User: The target is a DUF3253 domain-containing protein from Alphaproteobacteria.

Target sequence: MSDPLDALEAAILRLVTERGPGGTISPTDAARAVGGDHPDGWGPLMQPARKIAVRLMKEGRLVITRKGKPVDPDDFRGVYRLSLPSGE

Starting nanobody, numbered sequentially along the chain: EVQLLESGGGLVQPGGSLRLSCAASGRLSGLIGMAWFRQAPGKERELVSEIARSGYTVYADSVKGRFTISRDNSKNTLYLQMNSLKPEDTAVYYCNALIPRGRRTIQYWGQGTLVTVSS

Structure prediction before any mutation:
């Protein structure tokens, strides 16, 4: 049985990579890529996308930002963006 | 390294069908997804379809119901069955593989295969 969660992880990583250094995406961009443009499709993917983003940040593979600043991945709330880690 | 070699493009009439293939070779361990992209003249490259490692598939709205992505893991080959082709599908089609390498995730691209849909 197919698992949309690894498609969601792939979407996050693909989209941030396409935006390149200095670019950001919303988690909604990734959720729509997998679940479609209707909110009933992408809405349920938002909390999984948050969990995947937190894991990837802890692994050093992604940065979660709010208002341009990296968050504490264990303690943040509100609208966030995703980007590539800076530098090396 | 990773090599992706597309084949199967060509000239076809509207309503026709084509099957694209992408042979993948090299260091493929850890691959998390493969995809088809296309780029029409004067347009940005766009995702057509992706298949994740689990087999979950994603399609652009413009191709849903007409295109089918699939993968043969024993041959490391990605396919795109394109049915009911329209002139708007005319583009260079690119194979893409998404592979984590340490902290980075790398996209590998093929050279592309041209699909022309014309009456």
């Amino acid at each position: 049985m197919s698992d949309p969660l690894d498609a969601l992880e792939a979407a996050i990583l693909r989209l941030v990579t396409e935006r390149g250094p200095g670019g950001t995406i919303s988690p909604t961009d990734a959720a729509r890529a997998v679940g479609g443009d209707h909110p009933d499709g992408w809405g349920p993917l938002m909390q999984p996308a948050r969990k995947i983003a937190v894991r990837l940040m802890k692994e050093g593979r992604l940065v979660i930002t709010r208002k341009g600043k990296p968050v504490d991945p264990d303690d943040f709330r509100g609208v966030y963006r995703l980007s590539l880690p800076s530098g090396e | 390294e990773v090599q992706l070699l597309e084949s199967g493009g060509g000239l076809v009439q509207p309503g026709g069908s084509l099957r694209l293939s992408c042979a993948a070779s090299g260091r493929l361990s850890g691959l998390i997804g493969m995809a088809w992209f296309r780029q029409a003249p004067g347009k940005e490259r766009e995702l057509v379809s992706e298949i994740a490692r689990s087999g979950y598939t994603v399609y652009a709205d413009s191709v849903k119901g007409r295109f089918t992505i699939s993968r043969d893991n024993s041959k490391n080959t990605l396919y795109l069955q394109m049915n009911s082709l329209k002139p708007e599908d005319t583009a260079v089609y690119y194979c893409n593989a998404l592979i984590p390498r340490g902290r980075r995730t790398i996209q590998y691209w093929g050279q592309g295969t041209l699909v022309t849909v014309s009456s």

Reply: Every structure and outcome here comes from computation, so better and worse refer to predictions rather than measured affinities.

User: The first step is Glu50Arg in the binder's CDR2. Keep or toss, going by predicted binding?

Reply: Toss; predicted binding worsens sharply. Glu50 forms a salt bridge with the target's Arg14, whereas the arginine variant cannot be placed reliably. Reversing the charge probably turns an attraction into a repulsion. The starting design remains the parent, the best so far, on which each change is made.

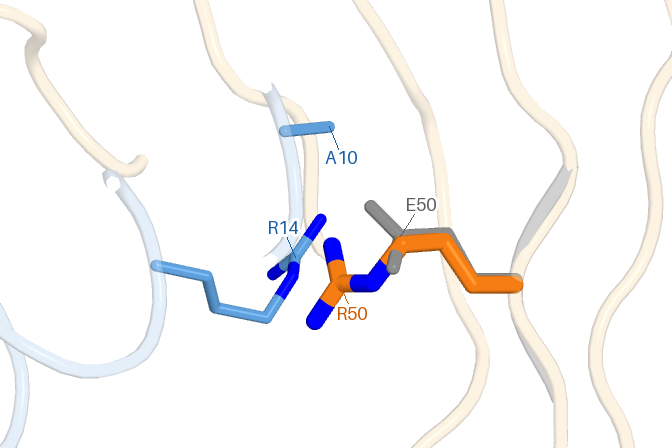
Glu50Arg laid onto the parent's pose near Ala10 and Arg14, with the old side chain gray, the new one orange and target residues blue. Here and below, any dashes link polar atoms that lie close in one sampled model; a bond that most other predictions lack is treated as absent in the text.

User: Say whether Leu98Thr + Arg103Lys, both in CDR3, is predicted to hurt or help binding.

Reply: It hurts badly, and the predicted pose becomes uncertain. In the parent, Leu98 rests against the target's Ala10 and Arg14, while Arg103 hydrogen-bonds to the backbone of target Gly60. Threonine offers less hydrophobic surface and lysine fewer hydrogen-bonding options, so either could be responsible.

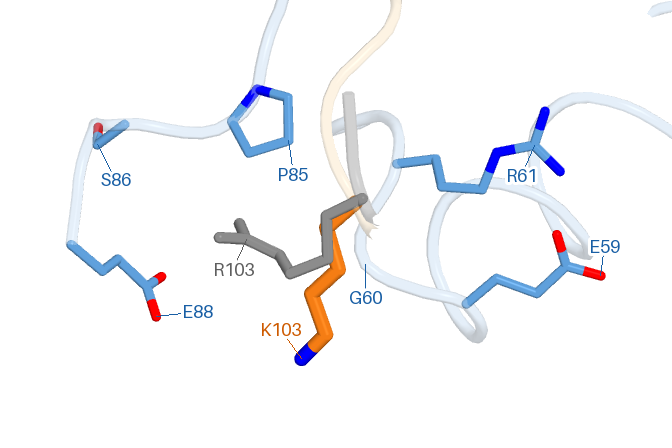
Arg103Lys near target Glu59, Gly60 and Arg61.

User: Does Ala35Asp in CDR1 show enhanced predicted affinity over the parent?

Reply: No, it is predicted to be diminished. Ala35 only grazes the target's Arg14, while aspartate lies against it and forms a salt bridge. Elsewhere, the backbone of binder Arg53 gains a hydrogen bond to target Asp6, and binder Val58 replaces Tyr56 against target Val34. These contacts don't explain the decline, though burying a short acid may cost more than its salt bridge returns.

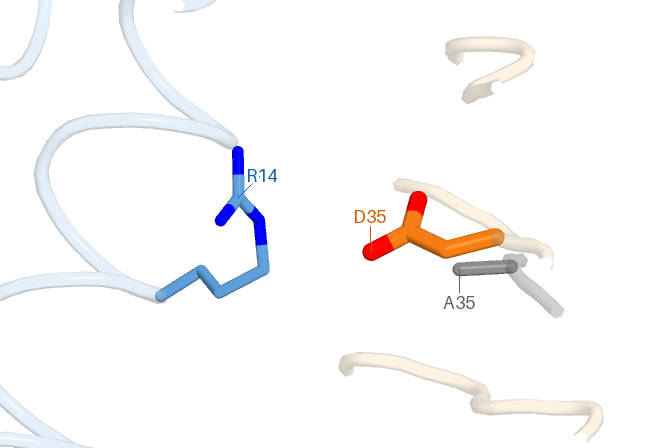
Ala35Asp beside target Arg14.

User: True or false: Ile32Leu in CDR1 strengthens predicted binding.

Reply: True, predicted binding improves, and this becomes the parent. Ile32 sits against the target's Ala10, whereas leucine only brushes Ala10, Leu13 and Arg61. Such light contact doesn't account for the gain; branching farther from the backbone may simply fit better here.

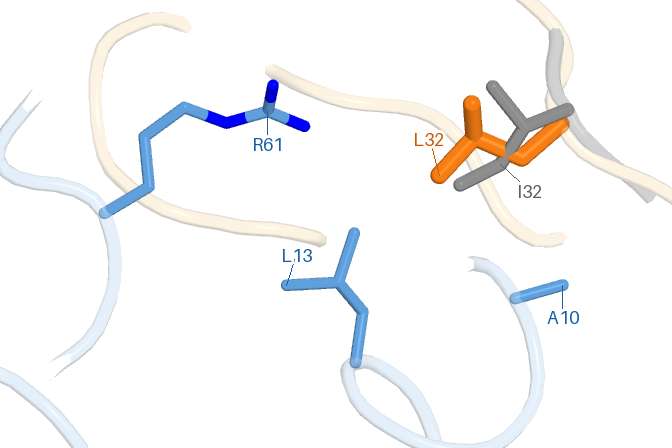
Ile32Leu near target Ala10, Leu13 and Arg61.

User: Leu32Glu + Leu98Asp: keep or toss?

Reply: Toss; predicted binding is far worse, with no dependable pose. Both leucines face the target's helix around Ala10, and Leu98 also meets Arg14. Despite the nearby arginines, this patch seems to suit hydrocarbon better than acids, although the two changes can't be judged separately.

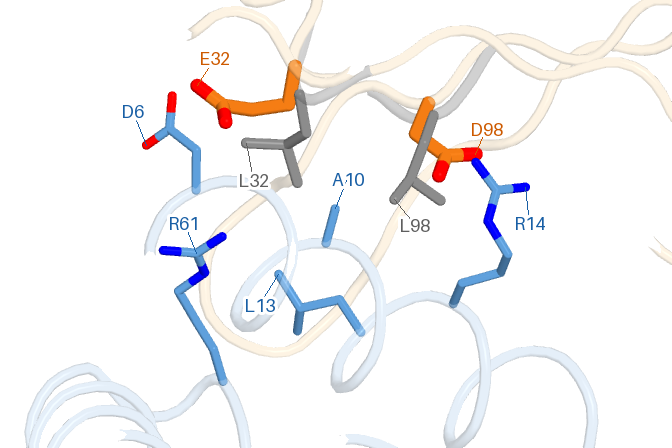
Leu32Glu and Leu98Asp laid onto the parent's pose near target Ala10, Leu13, Arg14 and Arg61.

User: Is Ser54His in CDR2 expected to hurt or help?

Reply: Neither; predicted binding is about the same, so serine stays. Ser54 touches the target's Asp6 and hydrogen-bonds to it through the backbone. Histidine also touches Asp6 and hydrogen-bonds to it, apparently an even trade.

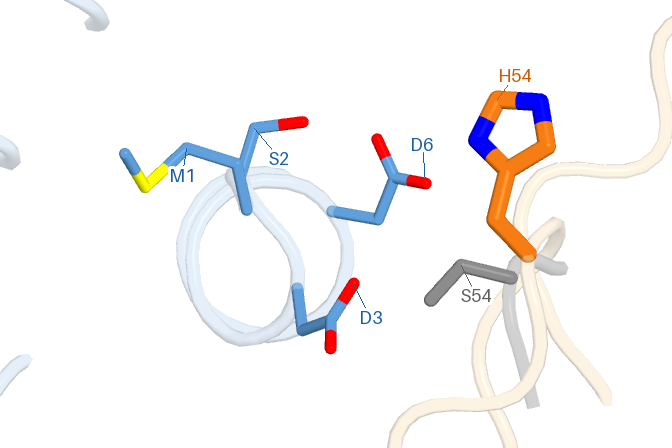
Ser54His near target Ser2, Asp3 and Asp6.

User: Does the Val58Ile variant, also in CDR2, have higher predicted affinity than the parent?

Reply: Yes, predicted affinity is enhanced, and Ile58 is carried forward. Both side chains lean on the target's Val34. Isoleucine keeps valine's branched shape and adds a carbon, which plausibly fills this hydrophobic contact more snugly.

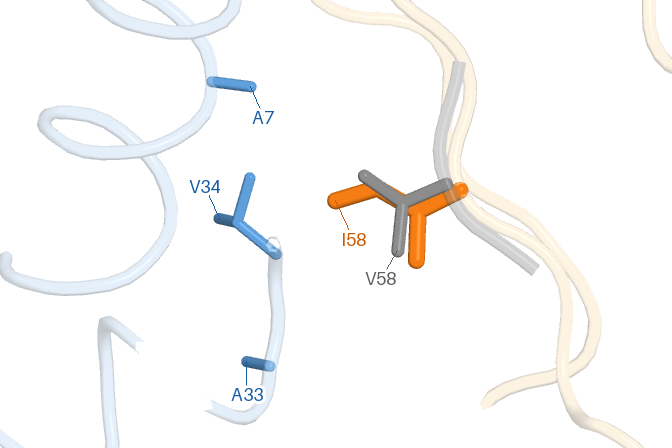
Val58Ile near target Ala7, Ala33 and Val34.

User: True or false: Pro100Arg + Gln107Met in CDR3 strengthens binding in the model.

Reply: True, modelled binding improves, and both join the parent. Pro100 hardly reaches the target's Arg61, while arginine lies against it despite their like charges. Gln107 hydrogen-bonds to target Arg14; methionine gives that up to settle against Thr17 and Glu18. Binder Thr105 also loses contact with target Leu13. The added packing may outweigh these costs, but neither change can take the credit alone.

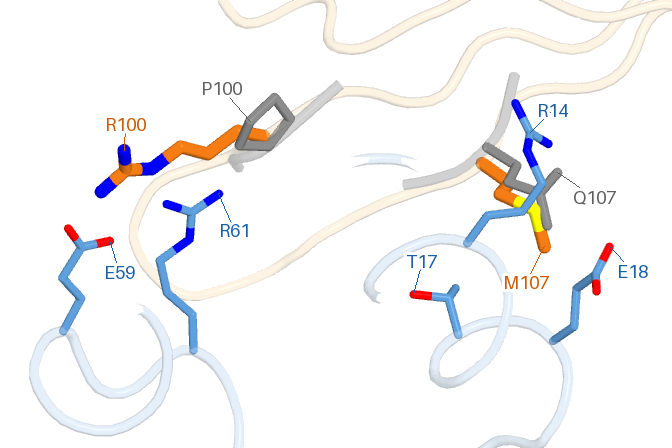
Pro100Arg and Gln107Met with target Arg14, Thr17, Glu18 and Arg61.

User: Arg104His in CDR3: keep or toss?

Reply: Either, since predicted binding is essentially unaffected; the parent retains arginine. Arg104 just skims Glu88 at the target's C-terminus, and histidine makes no lasting contact. That fringe interaction seems to contribute little.

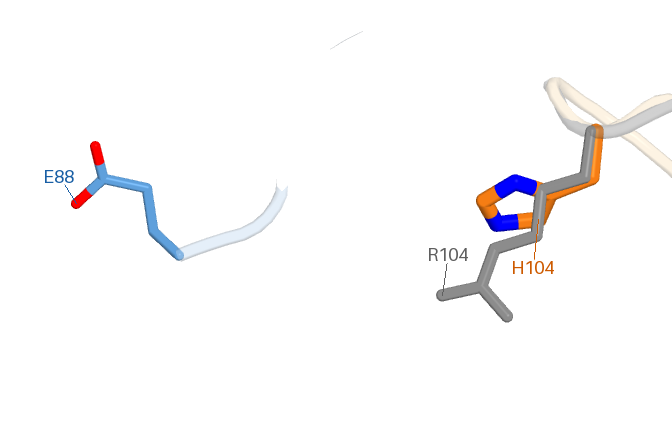
Arg104His with target Glu88.

User: Say whether Ala35Glu hurts or helps predicted binding.

Reply: Neither, by the prediction, so alanine stays. Glutamate presses against the target's Arg14 more than alanine does, but forms no salt bridge. Its neighbors adjust: binder Phe37 moves from Arg14 to target Glu18, Asn96 loses its hydrogen bond to Arg14, and Leu47 gains contact with that arginine. Binder Ser54 also meets target Ser2. Gains and losses appear to cancel, and neither acid tried at 35 improves on alanine.

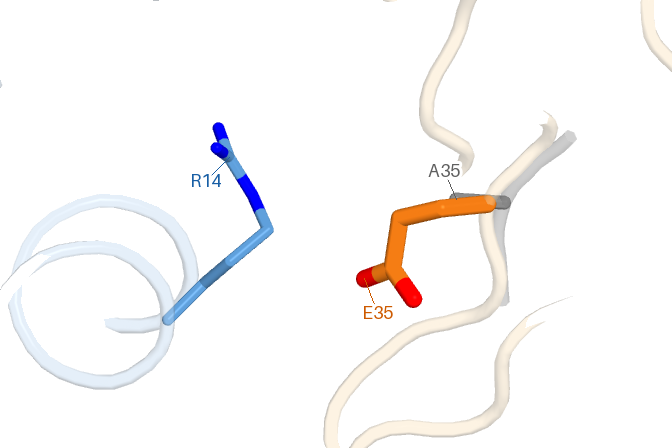
Ala35Glu beside target Arg14.

User: Does Ser54Lys + Leu98Ala enhance predicted affinity over the parent?

Reply: No, predicted affinity is greatly diminished, and no trustworthy pose emerges. In this parent, Ser54 hydrogen-bonds to the target's Asp6 and the backbone of Asp3. Lysine might complement those acids, but it is much longer, while alanine removes most of the side chain that covers target Ala10 and Arg14. The blame can't be divided.

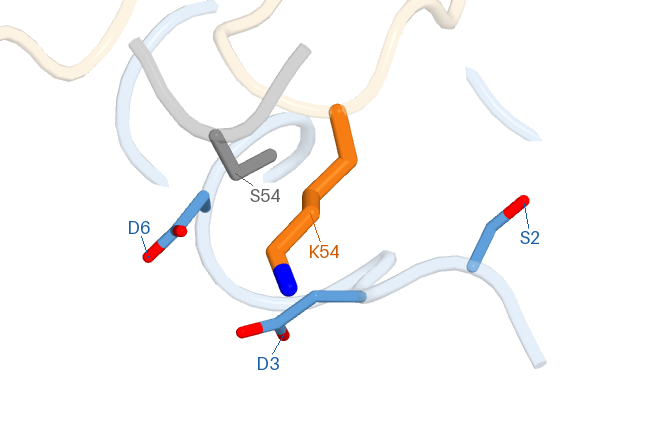
Ser54Lys near target Ser2, Asp3 and Asp6.

User: True or false: Leu98Ile strengthens predicted binding.

Reply: False; predicted binding gets weaker, and leucine stays. Isoleucine keeps contact with the target's Arg14 but trades Ala10 for Leu13. The two side chains have the same size and similar hydrophobicity, so this isolated change suggests that shape matters at 98.

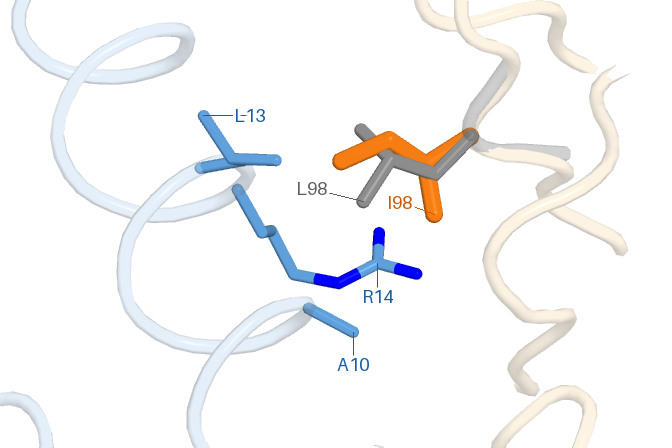
Leu98Ile with target Ala10, Leu13 and Arg14.

User: Tyr56Leu in CDR2 + Leu98Phe: keep or toss?

Reply: Toss; predicted binding drops steeply, and the binder's placement becomes unclear. Tyr56 spreads across the target's Ser2, Asp3, Pro4, Ala7 and Val34, a surface leucine is unlikely to cover as well. Phenylalanine meanwhile puts a bulky ring where Leu98 meets target Ala10 and Arg14. Either or both could disrupt the fit.

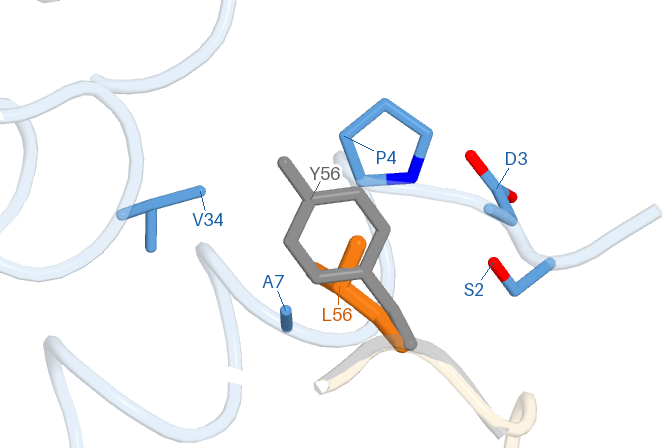
Tyr56Leu laid onto the parent's pose near target Ser2, Asp3, Pro4, Ala7 and Val34.

User: Is Asn96Asp in CDR3 predicted to hurt or help?

Reply: Neither; computed binding is comparable, and asparagine remains. Its hydrogen bond to the target's Arg14 becomes a salt bridge with aspartate. Binder Glu50 already pairs with that arginine, so another negative charge may add little once the cost of shedding water is paid.

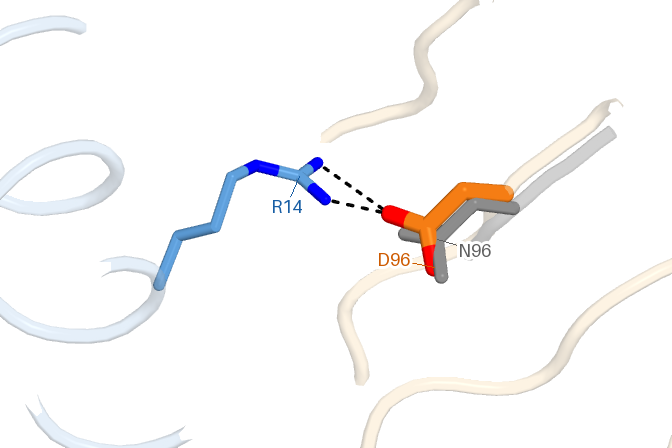
Asn96Asp beside target Arg14.

User: Does Gly55Val in CDR2 + Arg100Lys give enhanced predicted affinity?

Reply: No, the predicted affinity is much lower, and the parent stands. Lysine lies against the target's Arg61 as arginine does, with the same like-charge pairing. Gly55 only brushes target Ser2, and valine has no stable contact. So little changes that the contacts don't explain the drop. The loop may need glycine's backbone freedom at 55, but the lysine can't be excluded.

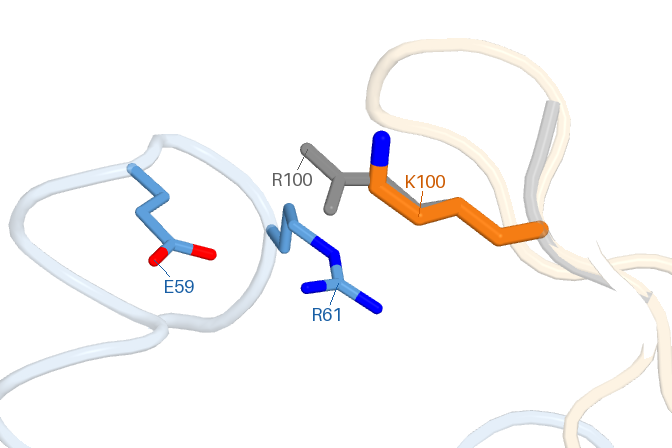
Arg100Lys near target Glu59 and Arg61.

User: True or false: Leu32Met strengthens predicted binding.

Reply: False; predicted binding is essentially unchanged, so Leu32 stays. Methionine exchanges leucine's light touches on the target's Ala10, Leu13 and Arg61 for firmer contact with Leu13, which binder Thr105 also regains. Both hydrophobic side chains seem to fit, and the extra contact brings no clear benefit.

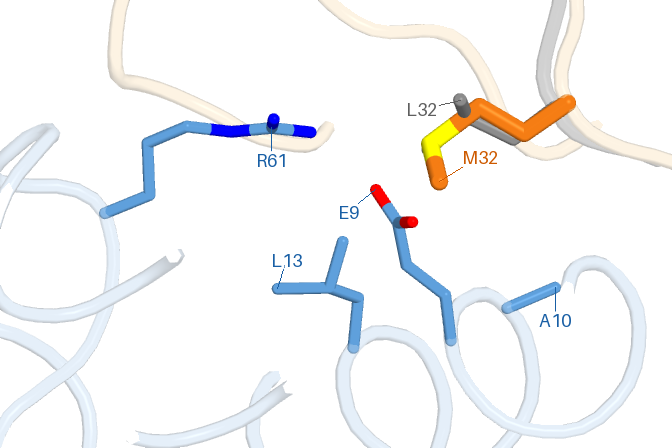
Leu32Met near target Ala10, Leu13 and Arg61.

User: Gly55Gln + Leu98Phe: keep or toss?

Reply: Toss; predicted binding worsens greatly. Glutamine grazes the target's Ser2 just as glycine does, and phenylalanine keeps leucine's contacts with target Ala10 and Arg14 while adding Leu13. Lost contacts therefore aren't the explanation. A crowding ring or a strained loop is plausible, but each position has also featured in another steep decline, and this pair isolates neither.

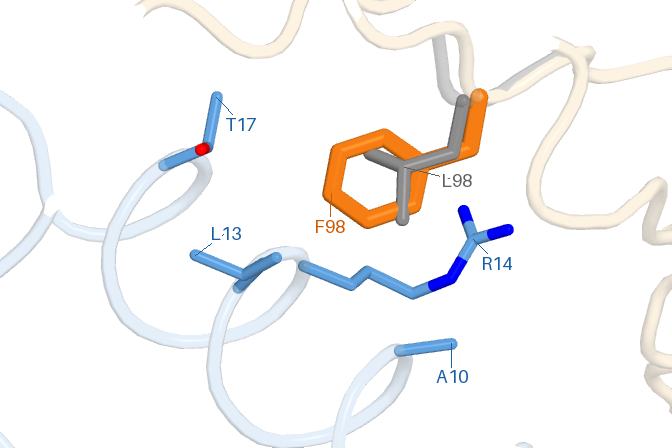
Leu98Phe with target Ala10, Leu13, Arg14 and Thr17.

User: Say whether Gly33Ala in CDR1 + Ser54Gly hurts or helps predicted binding.

Reply: It helps in the prediction, and both changes are kept. Gly33 lightly touches the target's Arg14, and alanine brushes Ala10 as well. Glycine at 54 retains the backbone hydrogen bond to target Asp6 but gives up serine's other contacts with Asp6 and Asp3. Binder Thr105 returns to target Leu13. Alanine may fill a small gap, or glycine may ease the CDR2 turn; their contributions aren't separated.

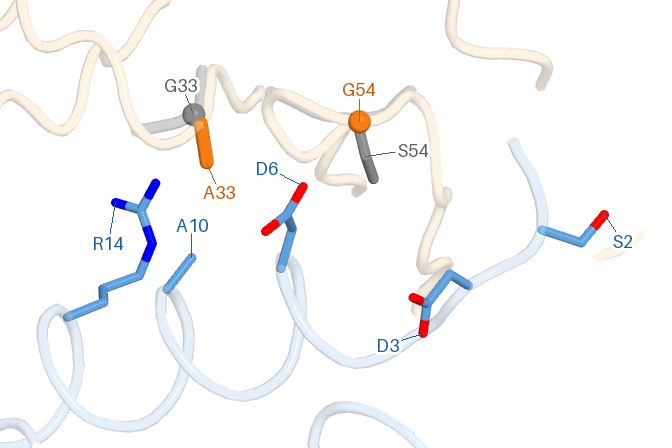
Gly33Ala and Ser54Gly near target Asp3, Asp6, Ala10 and Arg14.

User: Which design is best overall?

Reply: The one from that step, carrying Ile32Leu + Gly33Ala + Ser54Gly + Val58Ile + Pro100Arg + Gln107Met. It is predicted to bind far better than the starting nanobody, with a confidently modelled interface.

Final sequence: EVQLLESGGGLVQPGGSLRLSCAASGRLSGLLAMAWFRQAPGKERELVSEIARGGYTIYADSVKGRFTISRDNSKNTLYLQMNSLKPEDTAVYYCNALIRRGRRTIMYWGQGTLVTVSS

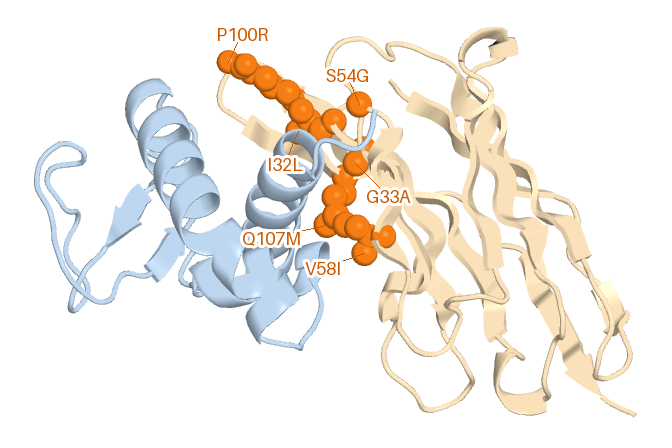
The whole final complex, with the target pale blue, the binder pale orange and side chains that differ from the start as orange spheres.

User: What does this target want from a binder?

Reply: The predictions favor a closely fitted cover for the target's helix from Asp6 to Glu18, centered on Arg14. The binder meets that arginine with an acid at 50, an aromatic ring at 37, asparagine or aspartate at 96, and leucine at 98, which also covers target Ala10. Leucine or methionine suits binder position 32, and alanine suffices at 35.

Toward the target's N-terminus, the favored design has Ala52 against Asp6 and Ala7, with Arg53 forming a salt bridge and Gly54 a backbone hydrogen bond to Asp6. The binder's broad Tyr56 ring spans target Ser2 to Ala7 and reaches Val34, while Ile58 covers target Ala33 and Val34. In CDR3, Met107 meets target Thr17 and Glu18, Thr105 meets Leu13, and Arg100 and Arg103 lie against Arg61 and Gly60 respectively. Met107, Arg100, Ala33 and Gly54 are supported only as members of pairs.

The predictions argue against arginine at binder position 50, aspartate at 35 and isoleucine at 98. They also caution against other replacements of Leu98, or of Gly55 and Tyr56, though that evidence comes from combined changes. Overall, they favor modest refinements of shape over additional acids around the target's Arg14.